# Minibinder mutations against a GNAT family N-acetyltransferase

The target is an N-acetyltransferase of the GNAT family, whose members typically transfer acetyl groups from acetyl-CoA. Its site is mostly helical, with a small nonpolar patch among charged side chains and a strand along one edge.

Target sequence: MADWNLRPASLTDIEPVAELRAVVMRPDLERLGRYDPHRVRQRLRDSFDPAHAWIIEVSGTFAGCVALRPSPDAHWLEHFFLTPELQGTGIGTAVLRDLLDRCDRDGVPVRLNVLQGSPARRLYERLGFRLETEDAVDVFMVRGPAPGRRGRWPAPSRAISRTPTPAERRP

The binder is a 69-residue minibinder that meets the site with its third and fourth helices.

Starting sequence: SLEEIFANAKDEKTFEKLIEIIKAADGEEQEKILLSFLLFIYNNPELTEEEKKLYEEKAKVLLKIVESQ

Predicted structure:
Amino acid sequence: MADWNLRPASLTDIEPVAELRAVVMRPDLERLGRYDPHRVRQRLRDSFDPAHAWIIEVSGTFAGCVALRPSPDAHWLEHFFLTPELQGTGIGTAVLRDLLDRCDRDGVPVRLNVLQGSPARRLYERLGFRLETEDAVDVFMVRGPAPGRRGRWPAPSRAISRTPTPAERRP
Amino acid sequence: SLEEIFANAKDEKTFEKLIEIIKAADGEEQEKILLSFLLFIYNNPELTEEEKKLYEEKAKVLLKIVESQ
């Protein structure tokens, strides 16, 4: 697997992430009749909080993003996008397992939503997410904390800030 | 190639060519071209700060085209 890392997001990442959102979400939004080129970007700009987000890098270059926003009863997994050439390579799964392991150690469930018909749903199901509720547009999923690797010390670089953002619900 | 066009997009004639390429593309390709240009800017360690500012202004022009469709 290509060597990847997470770095904290900053305000300068917002525009590349907004463009990535447009590219990644367009097929699903078009299938649902909901693609709008301005709205898809503006929803990201309005909701992306760098304090709860990371940029995924591969060999030191921008490859994607992911956010984990704290809430009173769960963390919300949001803004998970990979550039198209890296999709299906296992990098996305590896990033999510790393974040979910932290949530498991903290005893915190994780929530997300995906668009109806999104192929990402199968990935989340393999990671232990299950259907919580759904409507015509969104599938809402939840994962309870798994019994962890008790006595194992977590990877040292995972102390990161969190913010609320529901952008993955709607374009 | 798009990489050559991006590398020379400081030149106004080359940037006009990039505009025509993006205008001729369908919407999905427009999004991919704009993303590629932004990644060229952010992943290119050879750009000076002045060059990055210039490229960012050009990216705003392309963004307006893509958003106005």

All structures and binding outcomes here are computed, not measured. Each variant is made from the best design so far, called the reference, and compared with it. Mutations are always in the binder.

## Leu35Lys and Tyr42Leu

In the starting design, Leu35 rests against target Glu19, Leu20 and Val23, and Tyr42 against target Pro16. Per the model, mutating them to lysine and leucine probably impairs recognition of the target severely.

No reliable bound arrangement emerges. Placing a charge on the nonpolar patch is a plausible cause, though losing the aromatic ring may also matter.

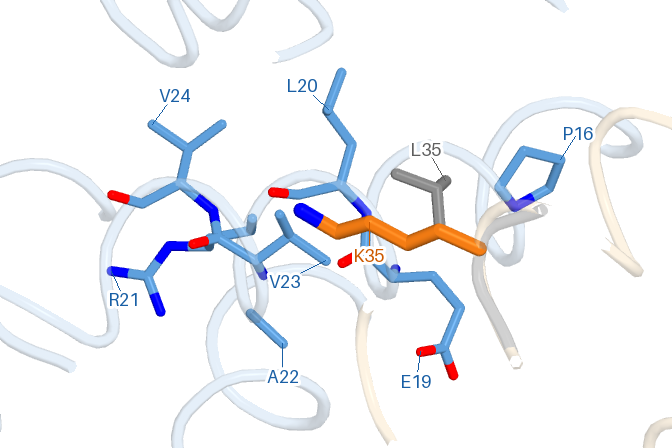
Leu35Lys laid onto the reference pose, with the old side chain gray, the new one orange and target residues, including Glu19, Leu20 and Val23, blue. These views use one predicted model apiece and draw its polar contacts as dashes; only those that persist from model to model count as bonds in the text.

## Leu63His

This variant puts histidine in place of Leu63, which lies against target Arg41 from helix 4. The mutation is predicted to reduce affinity.

His63 instead contacts target Glu19 and hydrogen-bonds to it. The bond may not repay the cost of taking two polar groups out of water.

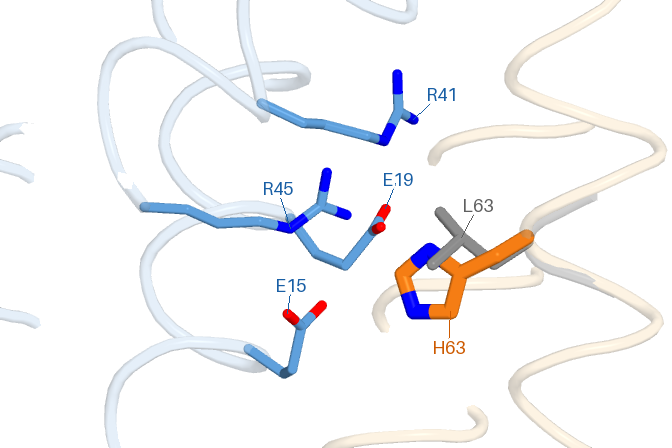
Leu63His with target Glu15, Glu19, Arg41 and Arg45.

## Tyr42Lys and Glu67Asp

Tyr42, on target Pro16, becomes lysine, while Glu67, which leans on target His38 and Arg41 from helix 4, shortens to aspartate. Following these mutations, the modelled complex shows greatly impaired binding.

The binder cannot be placed with confidence. Either the missing ring or the shorter reach of the acid could be responsible.

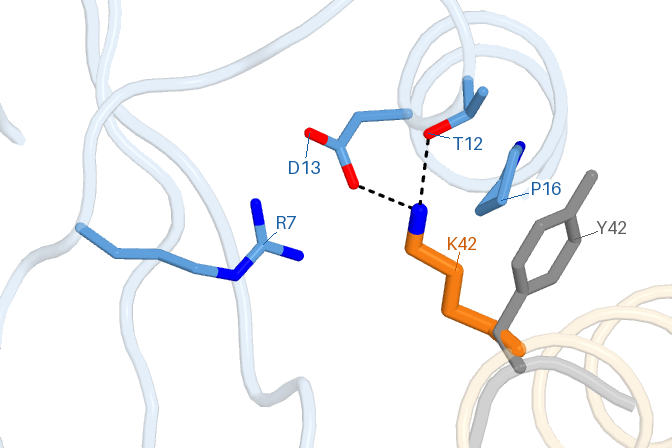
Tyr42Lys with target Arg7, Thr12, Asp13 and Pro16.

## Leu34His and Gln69Met

Histidine replaces Leu34, a helix 3 neighbour of target Glu19, and methionine replaces the terminal Gln69, which has no lasting target contact. The predicted change in binding is a large decrease.

His34 stays against target Glu19 and adds a hydrogen bond, while Met69 finds no partner. As at position 63, a polar ring may be a poor substitute for leucine, but this variant does not separate the two mutations.

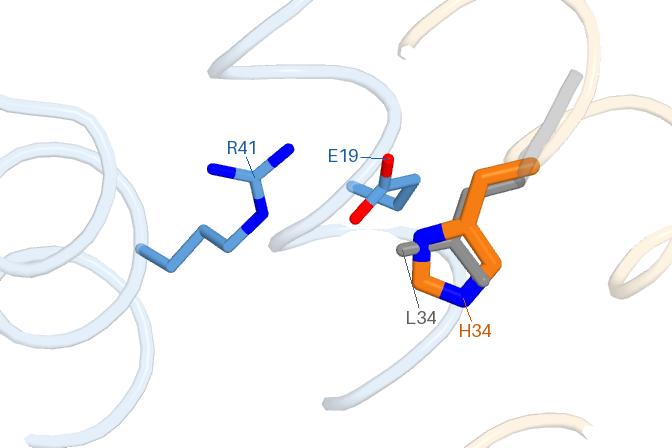
Leu34His with target Glu19 and Arg41.

## Leu35Ile

Leu35, which touches target Glu19, Leu20 and Val23, changes to its isomer isoleucine. Against the reference, the variant is expected to bind much more weakly.

Ile35 keeps the first two contacts but loses target Val23. Since size and hydrophobicity hardly change, the patch appears sensitive to where the side chain branches.

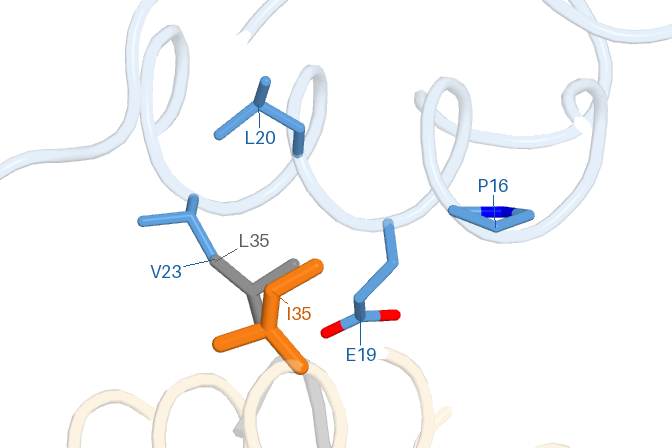
Leu35Ile with target Pro16, Glu19, Leu20 and Val23.

## Leu35His and Tyr42Val

Histidine takes the place of Leu35 on target Glu19, Leu20 and Val23, and valine that of Tyr42 on target Pro16. According to the model, the pair probably does great harm to recognition.

No dependable pose is found. A polar ring on the patch and a shorter side chain at position 42 could each undermine the seating of helix 3.

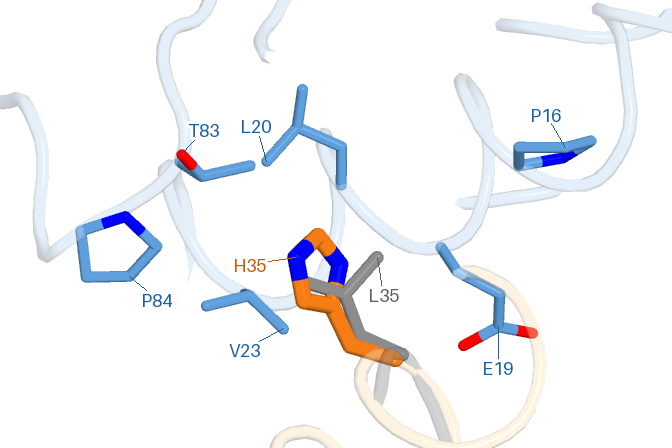
Leu35His laid onto the reference pose, with target Glu19, Leu20, Val23 and Thr83.

## Glu28Lys

This mutation reverses the charge of Glu28, which only grazes target Arg26 from early in helix 3. It is predicted to be about neutral for affinity, and the starting design remains the reference.

Lys28 lies along target Arg26, and binder Tyr42 gains a hydrogen bond to the backbone of target Thr12. The added contact may be offset by bringing two positive groups together.

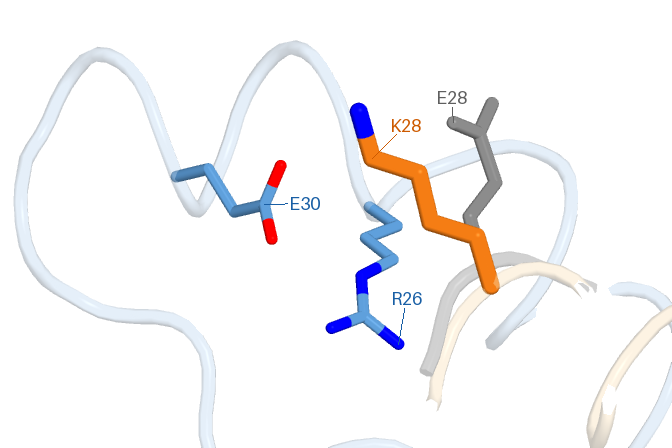
Glu28Lys with target Arg26 and Glu30.

## Leu63Ile

Leu63, in contact with target Arg41, becomes isoleucine. After this mutation, the modelled complex shows improved binding, and the variant becomes the reference.

Ile63 sits against target Glu15. Binder Glu67 gains a hydrogen bond to target His38, and binder Glu31 settles against target Arg26, no longer close to the like charge of target Glu19. Similar side effects accompany Leu63His, so the likelier explanation is a better fit from a side chain that remains aliphatic.

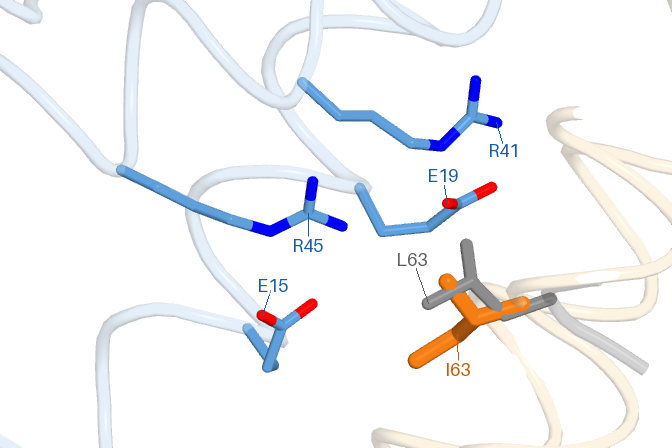
Leu63Ile with target Glu15, Glu19, Arg41 and Arg45.

## Tyr42Trp and Val66Leu

Both mutations add bulk. In the new reference, Tyr42 has no persistent target contact, and Val66 on helix 4 just brushes target Pro37 and Arg41. The computed effect on binding is a decrease.

Trp42 spreads over target Thr12, Asp13, Pro16 and Phe62, while Leu66 remains marginal. Binder Glu28 and Glu31, however, come near target Glu30 and Glu19 respectively, and that repulsion may outweigh the added packing.

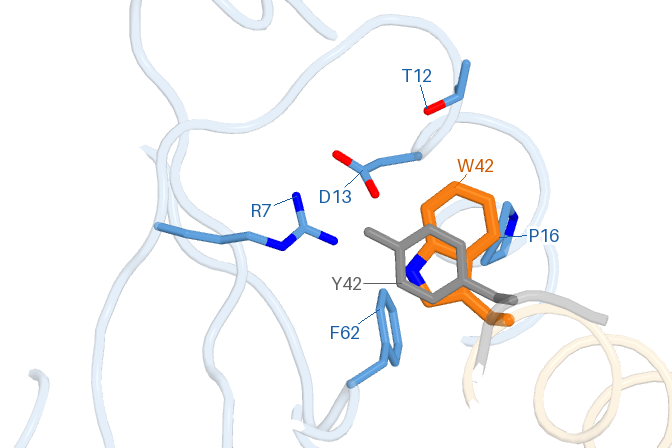
Tyr42Trp with target Thr12, Asp13, Pro16 and Phe62.

## Val66Phe

Here Val66 alone, at the fringe of target Pro37 and Arg41, grows to phenylalanine. The variant is predicted to bind far more weakly than the reference.

Phe66 makes only glancing contact with target Pro37, and binder Glu31 again approaches target Glu19. The ring may disturb how the helices sit, but the contacts do not explain so large a loss.

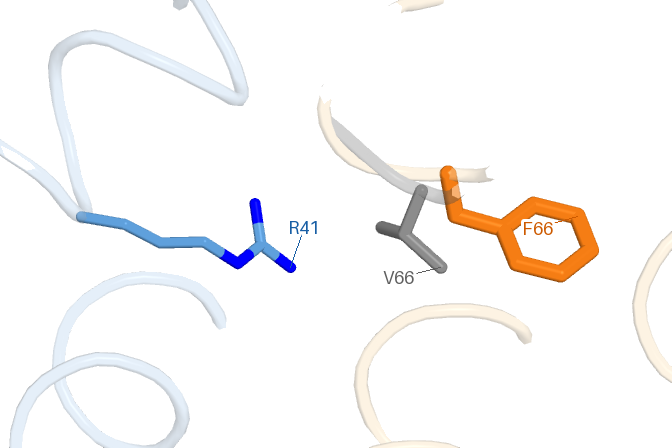
Val66Phe with target Arg41.

## Glu57Lys

Glu57, a helix 4 residue with no stable contact to the target, becomes lysine. Per the model, this probably leaves recognition intact, and the reference is unchanged.

Lys57 also stays clear of the target, which is presumably why reversing the charge matters little.

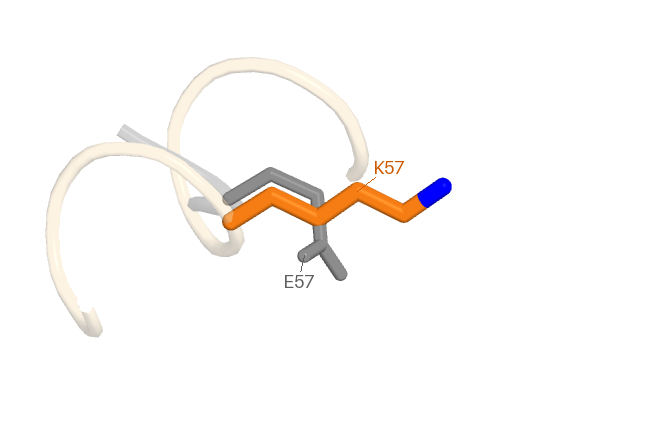
Glu57Lys, with no target residue near enough to be drawn.

## Gln69Met

Gln69, which lightly touches target Pro37 in this reference, now changes to methionine by itself. The mutation is computed to lower affinity.

Met69 holds no steady contact, and binder Asn43 loses its hydrogen bond to the backbone of target Phe62. That loss may contribute, although it is unclear how the terminus would cause it.

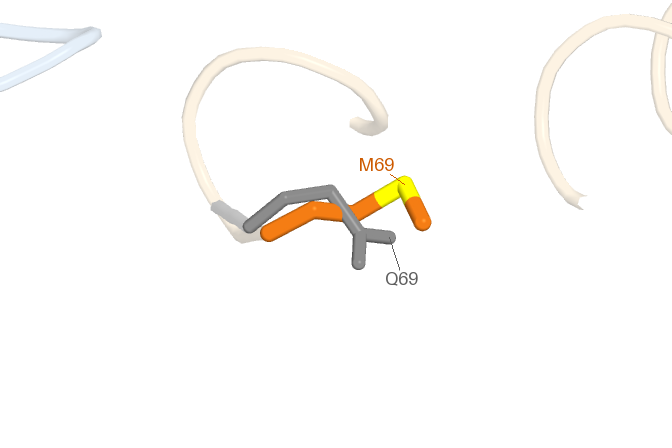
Gln69Met, with no target residue within drawing range.

## Leu35Arg and Gln69Ile

Arginine replaces Leu35 on target Glu19, Leu20 and Val23, and isoleucine replaces Gln69 at the edge of target Pro37. With both mutations, the modelled complex shows severely impaired binding.

Arg35 forms a hydrogen bond with target Thr83 and a salt bridge with target Glu85, but leaves target Leu20 and Val23. Ile69 stays peripheral, and the backbone of binder Gly27 loses its hydrogen bond to target Arg26. The new polar links seem unable to make up for these losses.

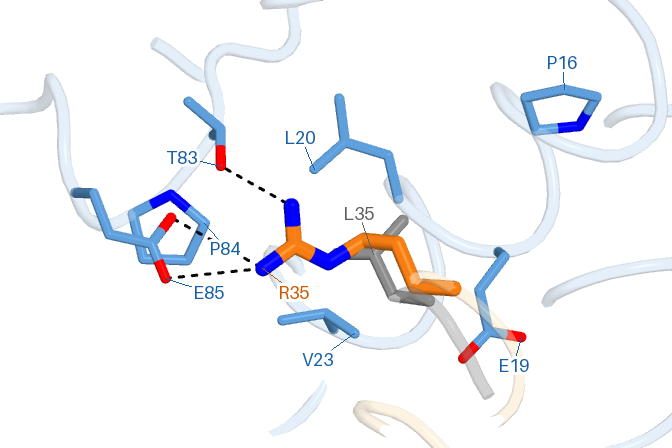
Leu35Arg with target Glu19, Leu20, Val23, Thr83 and Glu85.

## Glu31Asp and Leu35Arg

The same replacement of Leu35 on the nonpolar patch comes with a shortening of Glu31, which forms salt bridges with target Arg26 and Arg41 and a hydrogen bond with target Tyr35. The predicted change in binding is a decrease.

Asp31 keeps those polar links, though it lies near target Glu19, and Arg35 again reaches for target Thr83 and Glu85. Abandoning target Leu20 and Val23 is the likely cost shared by both arginine variants.

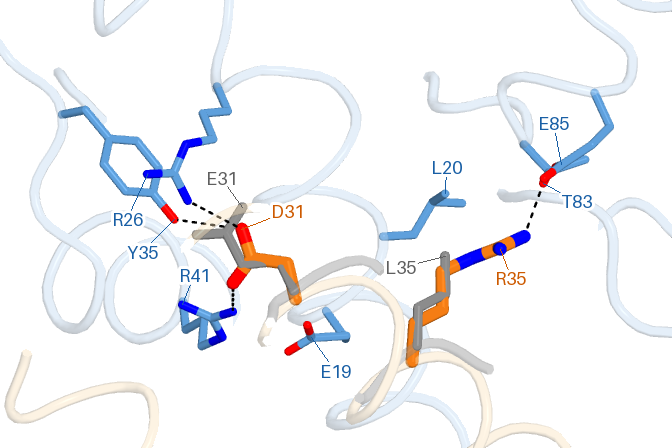
Glu31Asp and Leu35Arg with target Glu19, Arg26, Tyr35, Arg41, Thr83 and Glu85.

## Glu28Trp

Glu28, in faint contact with target Arg26, becomes tryptophan. Variant and reference are expected to bind about equally, so the mutation is not kept.

Trp28 covers target Arg26 and Pro27 and hydrogen-bonds to the backbone of target Val23, while binder Glu31 comes close to target Glu19. Together with Glu28Lys, this suggests that extra contact at this rim brings little net gain.

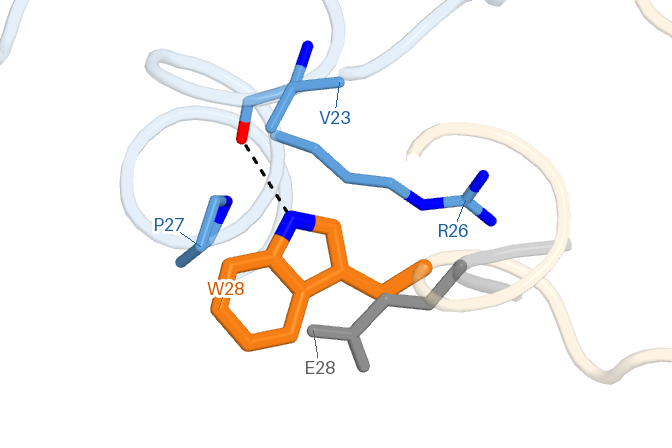
Glu28Trp with target Val23, Arg26 and Pro27.

## Glu31Asp and Leu38Trp

Glu31, the partner of target Arg26, Tyr35 and Arg41, becomes aspartate, and Leu38, which meets target Glu19 from helix 3, becomes tryptophan. The model indicates that the pair probably enhances recognition. Both mutations join Leu63Ile in the reference.

Asp31 preserves the salt bridges and hydrogen bond, and Trp38 extends across target Glu15, Pro16 and Glu19. Binder Tyr42 gains a hydrogen bond to the backbone of target Thr12, and binder Ile63 now touches target Glu19. A broad indole plausibly suits the proline ring and the glutamates' nonpolar stems, but neither mutation is tested alone, so the credit belongs to the pair.

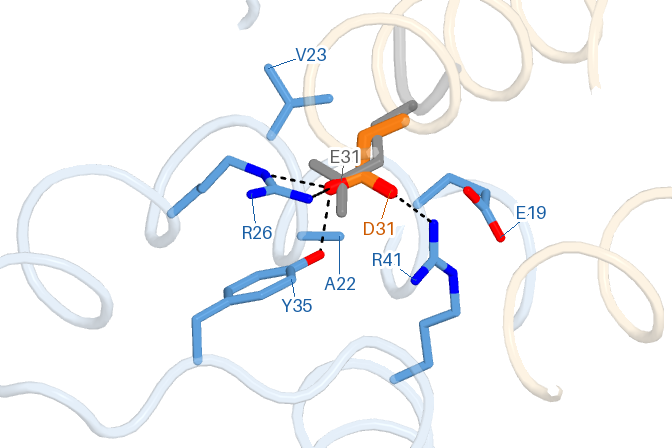
Glu31Asp with target Glu19, Arg26, Tyr35 and Arg41.

## Lys32Asp and Leu35Phe

On helix 3, aspartate replaces Lys32, which skims target Val23, and phenylalanine replaces Leu35 on target Glu19, Leu20 and Val23. The combination is predicted to reduce affinity sharply.

Asp32 remains marginal. Phe35 keeps leucine's partners and adds target Phe62 and Thr83, but the binder shifts and its Ile63 loses target Glu19. The ring may be too large for the original seating, and another acid facing this acidic helix may also hurt.

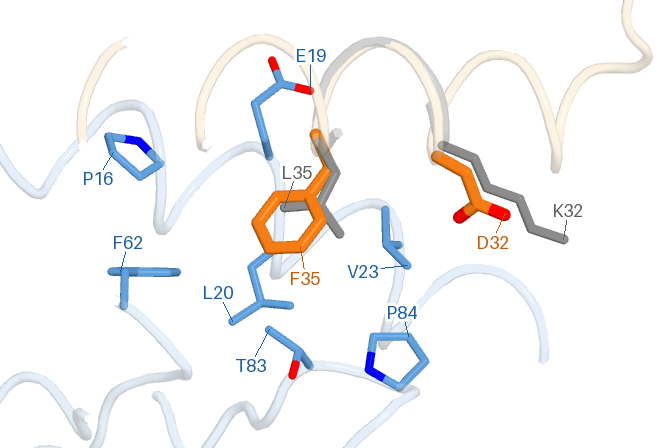
Leu35Phe and Lys32Asp with target Glu19, Leu20, Val23, Phe62 and Thr83.

## The final design and what the target wants

The best design carries Glu31Asp, Leu38Trp and Leu63Ile. It is predicted to bind far better than the starting design, with a confidently modelled interface.

Final sequence: SLEEIFANAKDEKTFEKLIEIIKAADGEEQDKILLSFWLFIYNNPELTEEEKKLYEEKAKVLIKIVESQ

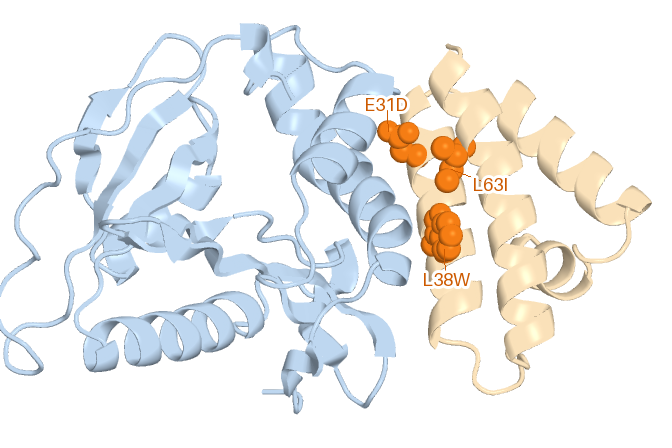
The final complex, with the target pale blue, the binder pale orange and the side chains changed by Glu31Asp, Leu38Trp and Leu63Ile as orange spheres.

The predictions favor a nonpolar face on binder helix 3, laid along the target helix from Glu15 to Val23. Leucine suits position 35, where every variant with a replacement fares worse, even isoleucine. Around it, the favored arrangement has Leu34 on target Glu19 and a broad aromatic at 38, paired with a short acid at 31 that engages target Arg26, Tyr35 and Arg41.

Polar links hold the ends of this face: binder Gly27 bonds through its backbone to target Arg26, while binder Tyr42 and Asn43 bond to the backbone of target Thr12 and Phe62 respectively. Binder Leu39 and Tyr42 also cover target Phe62. On helix 4, the predictions favor isoleucine at 63 and retain Glu67, which hydrogen-bonds to target His38 and forms a salt bridge with target Arg45.

They argue against trading interface leucines for polar or charged residues, adding bulk at 66 and placing methionine at 69. Replacing Tyr42 also looks risky, though it is only tested alongside other mutations. Positions 28 and 57 tolerate the changes tried without benefit, and additional contacts alone are a poor guide to predicted affinity at this site.